The target is an RNA 2',3'-cyclic phosphodiesterase from Bacillaceae: MKHNTHYFIAVPIEKEQQTIIQNWLATKKDKLPFQSWVHQNDYHITLAFLGHVDSNHLLKQLSERINNKMENIQPFILSLKDMNVFGRSDAPRIFWAGVEDSISLDHLQSEVFQACTEIGFTLDSKPFRPHITLARRWKSERPFEKTEEFQQAFSNIQAPFRVNKIHLYRTHLDRSPKYEAIEVFPLQGEQ

Our starting design is a 63-residue minibinder: MDQQEEFLRSILEMAMEIERTGDYSEEKVERVKELLDEYMAIMGLETDEELAEAIRRVARMMQ

The predicted pose of the binder on its target:
């Protein structure tokens, strides 16, 4: 097996926002028995999942295409908003931090998706649901309860951040943090 | 098969190998569970039923 190396393109979450998320978790994590927690340096918003890629030439072609697309995308602001879950309501599989709705983020994802398909990747057309995974699989006989504090996360502070780059990540499944940025693509649109 | 379906296929193959060999080591079972959780997050699936439907669809493609 090729060491289960997988590739994806994502918006990185920088140290200031990592700290904001960790501060929220600091008083609540003991009450949230999830099986595993994502390392803060691994926080990201996935734009496109590529899976296993056999060819460095294909990755190079993709990197060139993405870089060309990013030349026309202006940096923009996102804000952290809410905590939520995916999975069963009483035993969720994914605990995540959200962001405010953003036309600019949707556009960025669309351009990345297009670059991937132009190079020959076959991607799923499911609607884009931006999120930052924080933890996986509820581990308790006590049912999970989504409280008001989850819906109020970040409401007492402004949590904006600038999106000015995206990364091509390689996974290293047997370490933590497990994601390596092998390419960085600045958003270079004028304005 | 798209990139996400290929990822799910590889997870199901791991699960089928565990069953075929009868080697239910905690490490191997947990790896399959972690990868299914990751698949759910990658796809932005909101419910376990959506995950179950994706599993059924890919399993049919493997027959």
């Amino acid at each position: 097996m090729k060491h289960n190396t997988h590739y994806f393109i994502a918006v990185p979450i920088e140290k200031e926002q990592q700290t904001i998320i960790q501060n929220w978790l600091a008083t609540k994590k003991d009450k949230l028995p999830f099986q595993s927690w994502v390392h803060q340096n691994d926080y990201h918003i996935t734009l496109a999942f590529l899976g296993h890629v056999d060819s460095n030439h294909l990755l190079k072609q993709l990197s060139e295409r993405i870089n060309n697309k990013m030349e026309n995308i202006q940096p923009f602001i996102l804000s952290l908003k809410d905590m939520n879950v995916f999975g069963r309501s009483d035993a969720p599989r994914i605990f995540w931090a959200g962001v405010e709705d953003s036309i600019s983020l949707d556009h960025l994802q669309s351009e990345v998706f297009q670059a991937c398909t132009e190079i020959g990747f076959t991607l799923d057309s499911k609607p884009f649901r931006p999120h930052i995974t924080l933890a996986r699989r509820w581990k308790s006989e006590r049912p999970f309860e989504k409280t008001e504090e989850f819906q109020q996360a970040f409401s007492n502070i402004q949590a904006p951040f600038r999106v000015n780059k995206i990364h091509l990540y390689r996974t290293h499944l047997d370490r933590s943090p497990k994601y390596e940025a092998i390419e960085v693509f600045p958003l270079q649109g004028e304005q | 098969m798209d990139q996400q379906e290929e990822f799910l296929r590889s997870i199901l193959e791991m699960a089928m190998e565990i069953e075929r060999t009868g080697d239910y080591s905690e490490e191997k079972v947990e790896r399959v569970k972690e990868l299914l959780d990751e698949y759910m997050a990658i796809m932005g699936l909101e419910t376990d039923e959506e995950l179950a439907e994706a599993i059924r669809r890919v399993a049919r493609m493997m027959q």

The site combines hydrophobic side chains, including the target's Phe49, Phe86 and Ile94, with many positive charges, among them Arg93, Arg129, Arg137 and Lys178. The binder meets it with three helices and the loop between the second and third. Every structure and binding outcome here comes from computation, and none has been measured. We compare each mutant with the baseline, meaning the best design so far.

We begin with F7Q, and predicted affinity for the target falls sharply. In the baseline, Phe7 on the binder's first helix rests against the target's His6 and Phe49. With glutamine there, the model cannot place the binder reliably. A flexible, polar amide is probably a poor substitute for a ring lying against other rings.

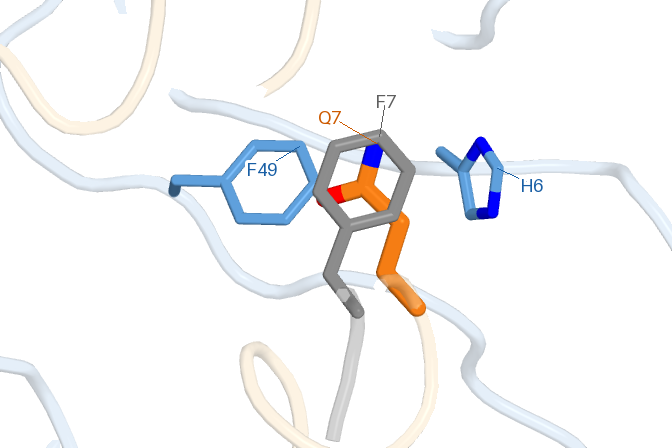
F7Q beside the target's His6 and Phe49, with the old side chain in gray, the new one in orange and target residues in blue. These views use one predicted model apiece and draw its polar contacts as dashes; a bond that most other predictions lack is treated as absent in the text.

In this model, E46R with E50L appears to leave the binder much worse at binding. The binder's loop residue Glu46 forms a salt bridge with the target's Arg129 and touches Phe86. In the mutant the binder shifts, and Arg46 pairs with the target's Asp124, close to the like charge of Lys126. Position 50, on the third helix, has no lasting contact either way, so I suspect the charge reversal.

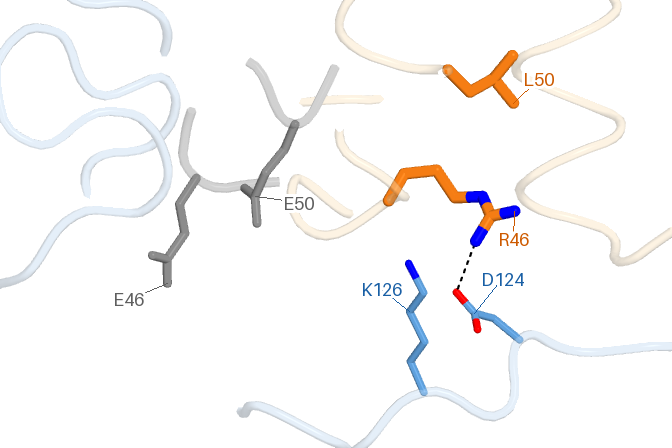
E46R and E50L with the target's Asp124 and Lys126, the old binder laid onto the new pose.

We change the second helix with E34K and E38K, and the predicted outcome is a steep decline. The binder's Glu34 only grazes the target's Arg137, but Glu38 has a salt bridge to the target's Lys178. The mutant finds no convincing placement, plausibly because it brings positive charges to an already positive surface.

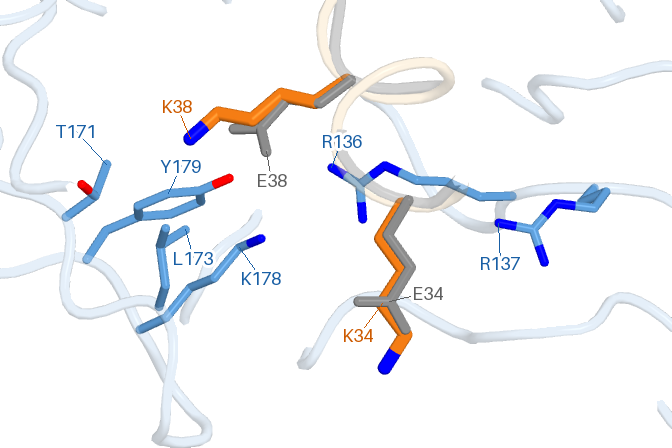
E34K and E38K laid onto the earlier pose, near target residues including Arg136, Arg137 and Lys178.

I'd call K33L about neutral for predicted binding. On the second helix, lysine and leucine both lie against the target's Arg137 and hydrogen-bond to it through their backbone. Neither contact seems to need the lysine's charge. The baseline stays as it is.

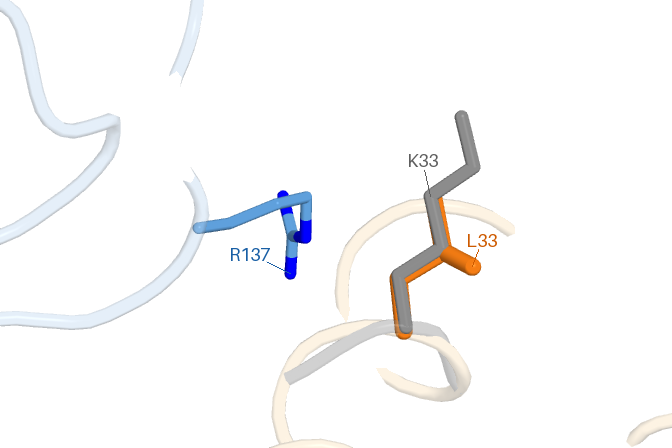
K33L next to the target's Arg137.

The A41L mutant, modelled with the target, is seemingly a far weaker binder. Ala41, on the second helix, sits against the target's Ile94 while its backbone hydrogen-bonds to His131. With leucine, no dependable complex emerges. My inference is that the helix comes too close here to admit a larger side chain.

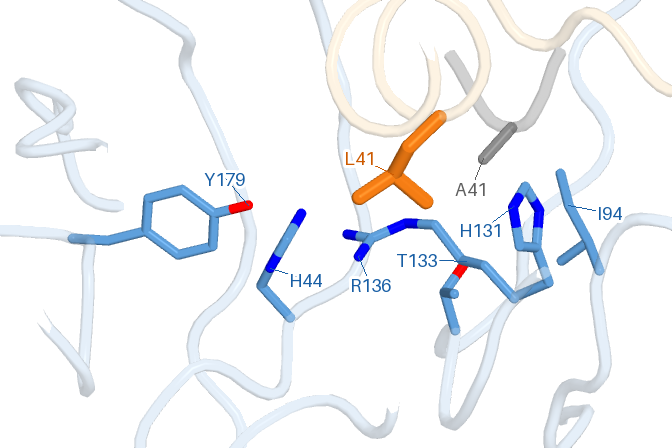
A41L among target residues including Ile94, His131 and Thr133.

Following E46F, computed affinity decreases relative to the baseline. Phenylalanine preserves the loop's contacts with the target's Phe86 and Arg129, and the backbone hydrogen bond with Gly87, but it cannot make the salt bridge to Arg129. The binder's Lys33 also loses its hydrogen bond to the target's Arg137. As with the arginine replacement, the missing negative charge looks important.

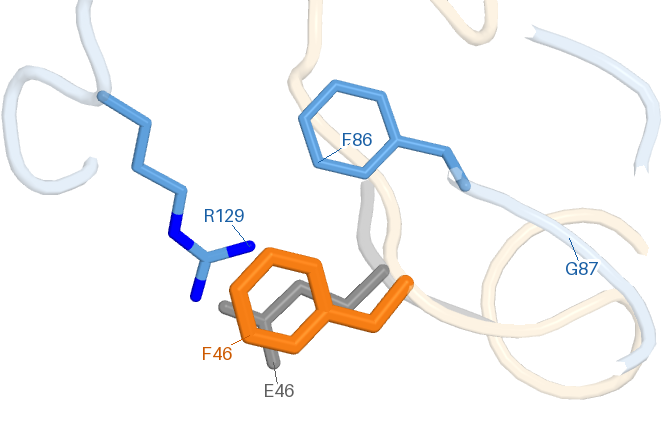
E46F with the target's Phe86, Gly87 and Arg129.

Together, Q4E and M40R appear to make the modelled binder much worse. Gln4, on the first helix, hydrogen-bonds to the backbone of the target's Asp124. Met40, on the second, leans on the target's Phe86 and Arg93. The mutant's position on the target is uncertain. An arginine beside Arg93 could be repelled, but this pair alone cannot separate the replacements.

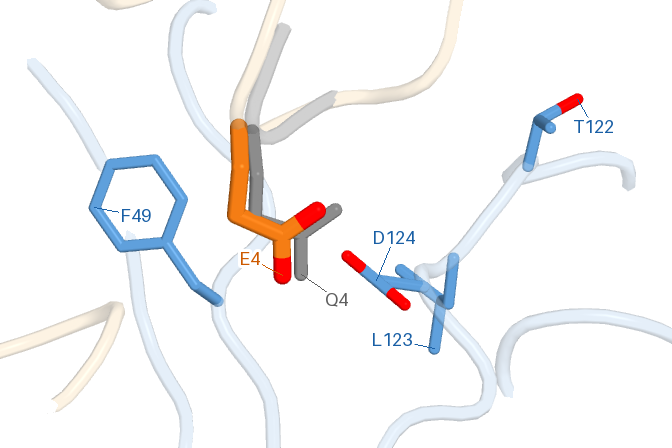
Q4E with the target's Phe49, Thr122, Leu123 and Asp124.

We change the first helix with S10E, and the predicted outcome is an improvement. Ser10 has no consistent partner, whereas glutamate reaches the target's Met1 and His3 and hydrogen-bonds to His6. The binder's Phe7 and Leu35 also gain contact with that methionine, and its Glu38 with the target's Arg136. The longer side chain apparently helps engage the target's N-terminus. S10E joins the baseline.

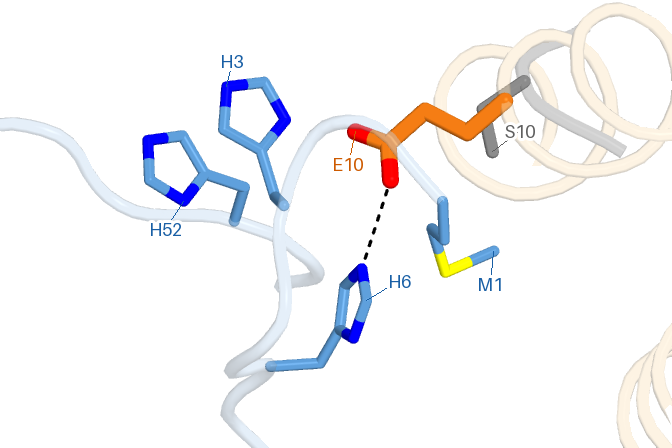
S10E with the target's Met1, His3, His6 and His52.

I'd call D37E with D48S a heavy loser for predicted binding. Asp37, on the second helix, forms salt bridges with the target's Arg93 and Arg137, and Asp48, on the third, also pairs with Arg93. The model no longer settles on a binding arrangement. Serine removes a charge, and glutamate may hold its charge too far out, so either could be responsible.

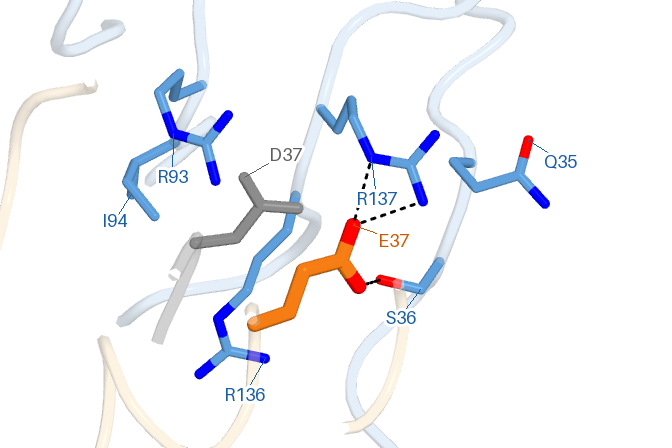
D37E among target residues including Arg93, Arg136 and Arg137.

Modelled in complex, the mutant carrying Q4N and D48I looks far weaker. The binder's Gln4 touches the target's Phe49 and hydrogen-bonds to Asp124, while its Asp48 touches the target's Arg88 and pairs with Arg93. Neither new residue holds a contact. The binder shifts, and its Asp2 leaves the target loop around Leu123. Asparagine may be too short, and isoleucine cannot form a salt bridge.

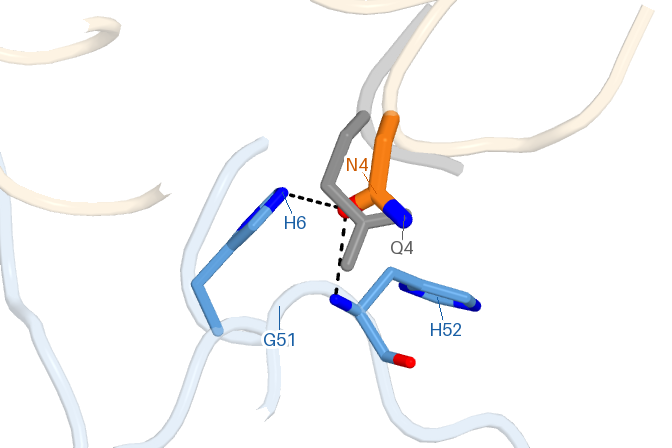
Q4N with the target's His6, Gly51 and His52, the old binder laid onto the new pose.

With D2T and Q4E, predicted affinity increases. Near the binder's N-terminus, Thr2 keeps the contacts with the target's Thr122, Leu123 and Asp124 but removes a negative charge beside that aspartate. The binder's Glu4 retains the hydrogen bond to the Asp124 backbone and touches Leu123. Relief of repulsion is a reasonable guess, though neither replacement is tested alone. Both enter the baseline. Since Glu4 is acceptable here, M40R becomes the likelier cause of the earlier decline.

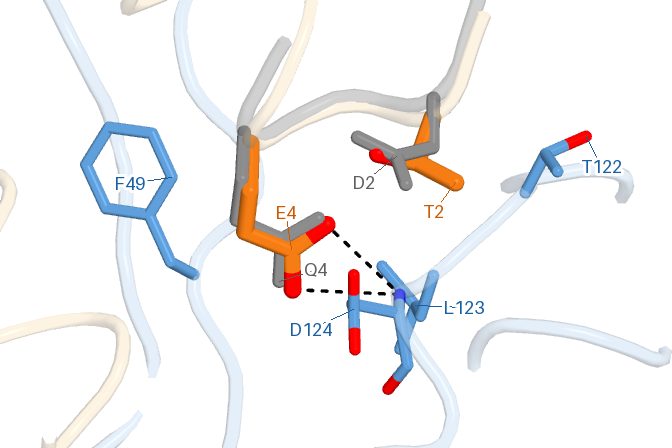
D2T and Q4E with the target's Phe49, Thr122, Leu123 and Asp124.

In this model, I42G with L45F appears to leave the binder worse at binding. Ile42, on the second helix, presses against the target's Phe49, which glycine scarcely reaches. Loop position 45 only brushes the target with either side chain. New polar contacts form elsewhere, but the binder's Glu10 loses its hydrogen bond to the target's His6. Glycine may cost both hydrophobic contact and helix stability.

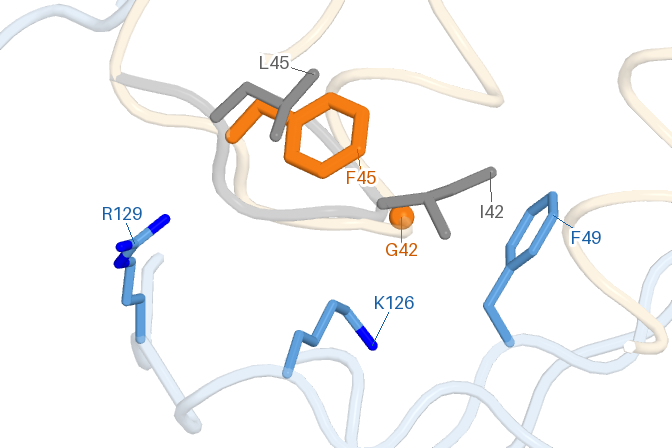
I42G and L45F with the target's Phe49, Lys126 and Arg129.

We make the replacements E38M and G44S, and the computed outcome is better binding. The binder's Met38 gives up the salt bridge to the target's Lys178, stays against Arg136 and adds Leu173. In the binder's loop, Ser44 keeps the backbone hydrogen bond to the target's Arg129 and now nestles against it and Phe86. Added packing, from either or both, seems to outweigh the lost ion pair. We carry both forward.

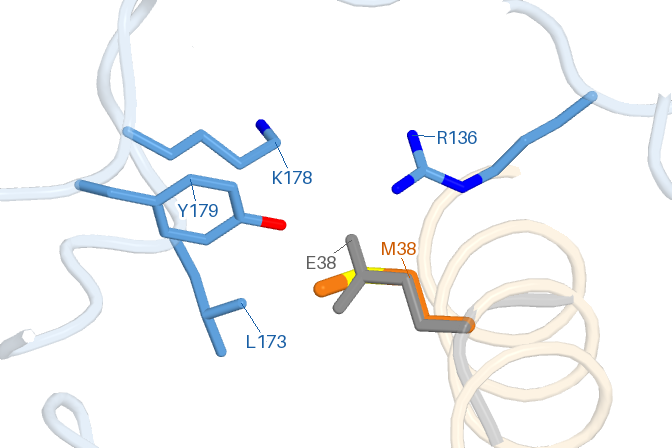
E38M with the target's Arg136, Leu173, Lys178 and Tyr179.

I'd call E34W with L45D a loser by a wide margin in the predictions. In this baseline, the binder's Glu34 pairs with the target's Lys178, while its Leu45 lightly touches the target's Phe86, Gly87 and Lys126. The mutant yields no trustworthy complex. Tryptophan removes the charge and adds bulk, and aspartate might disturb the loop, but I cannot divide the blame.

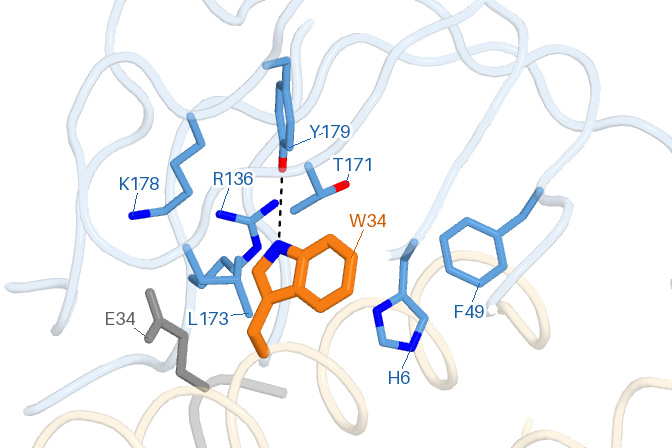
E34W among target residues including Arg136, Leu173 and Lys178.

The mutant with E4F and E34D, modelled on the target, is seemingly a weaker binder. Its Phe4 still touches the target's Phe49 and Asp124 but loses Leu123 and the hydrogen bond to the Asp124 backbone. Position 34 switches its salt bridge from the target's Lys178 to Arg137, and the binder's Arg31 lets go of the target's Leu173. Either set of losses could explain the decline.

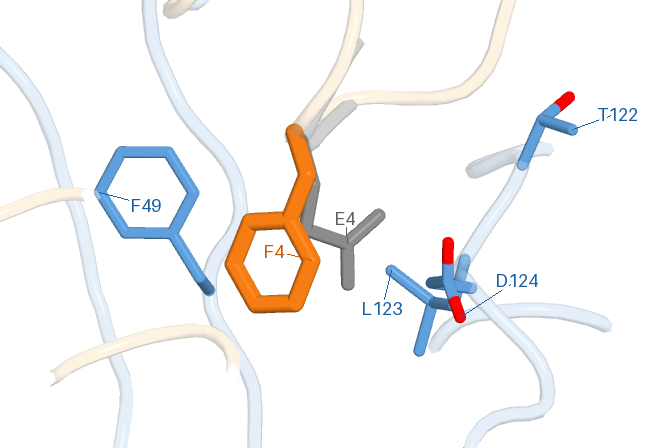
E4F with the target's Phe49, Thr122, Leu123 and Asp124.

The best design overall carries D2T, Q4E, S10E, E38M and G44S, has a confidently modelled interface, and is predicted to bind far better than the start: MTQEEEFLREILEMAMEIERTGDYSEEKVERVKELLDMYMAIMSLETDEELAEAIRRVARMMQ

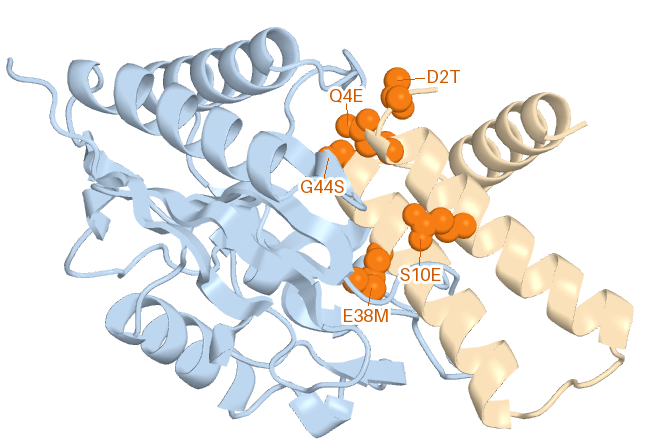
The whole final complex, with the target in pale blue, the binder in pale orange and side chains that differ from the start as orange spheres.

So what does this target want? The predictions favor acidic side chains facing its positive ones: binder Glu46 for target Arg129, binder Asp37 and Asp48 for target Arg93, and binder Glu34 for target Lys178. They also favor an aromatic ring at binder position 7, a glutamate at 10 and a small residue at 41. Single replacements support the choices at 7, 10, 41 and 46, while 33 tolerates either lysine or leucine.

The other preferences rest on paired replacements and are less certain. On the binder, they include a neutral threonine at 2, a side chain long enough to hydrogen-bond at 4, hydrophobic packing at 38, 40 and 42, and serine at 44. The predictions argue against positive charge at 34, 38, 40 or 46, against bulk at 41, and against assuming that aspartate and glutamate are interchangeable.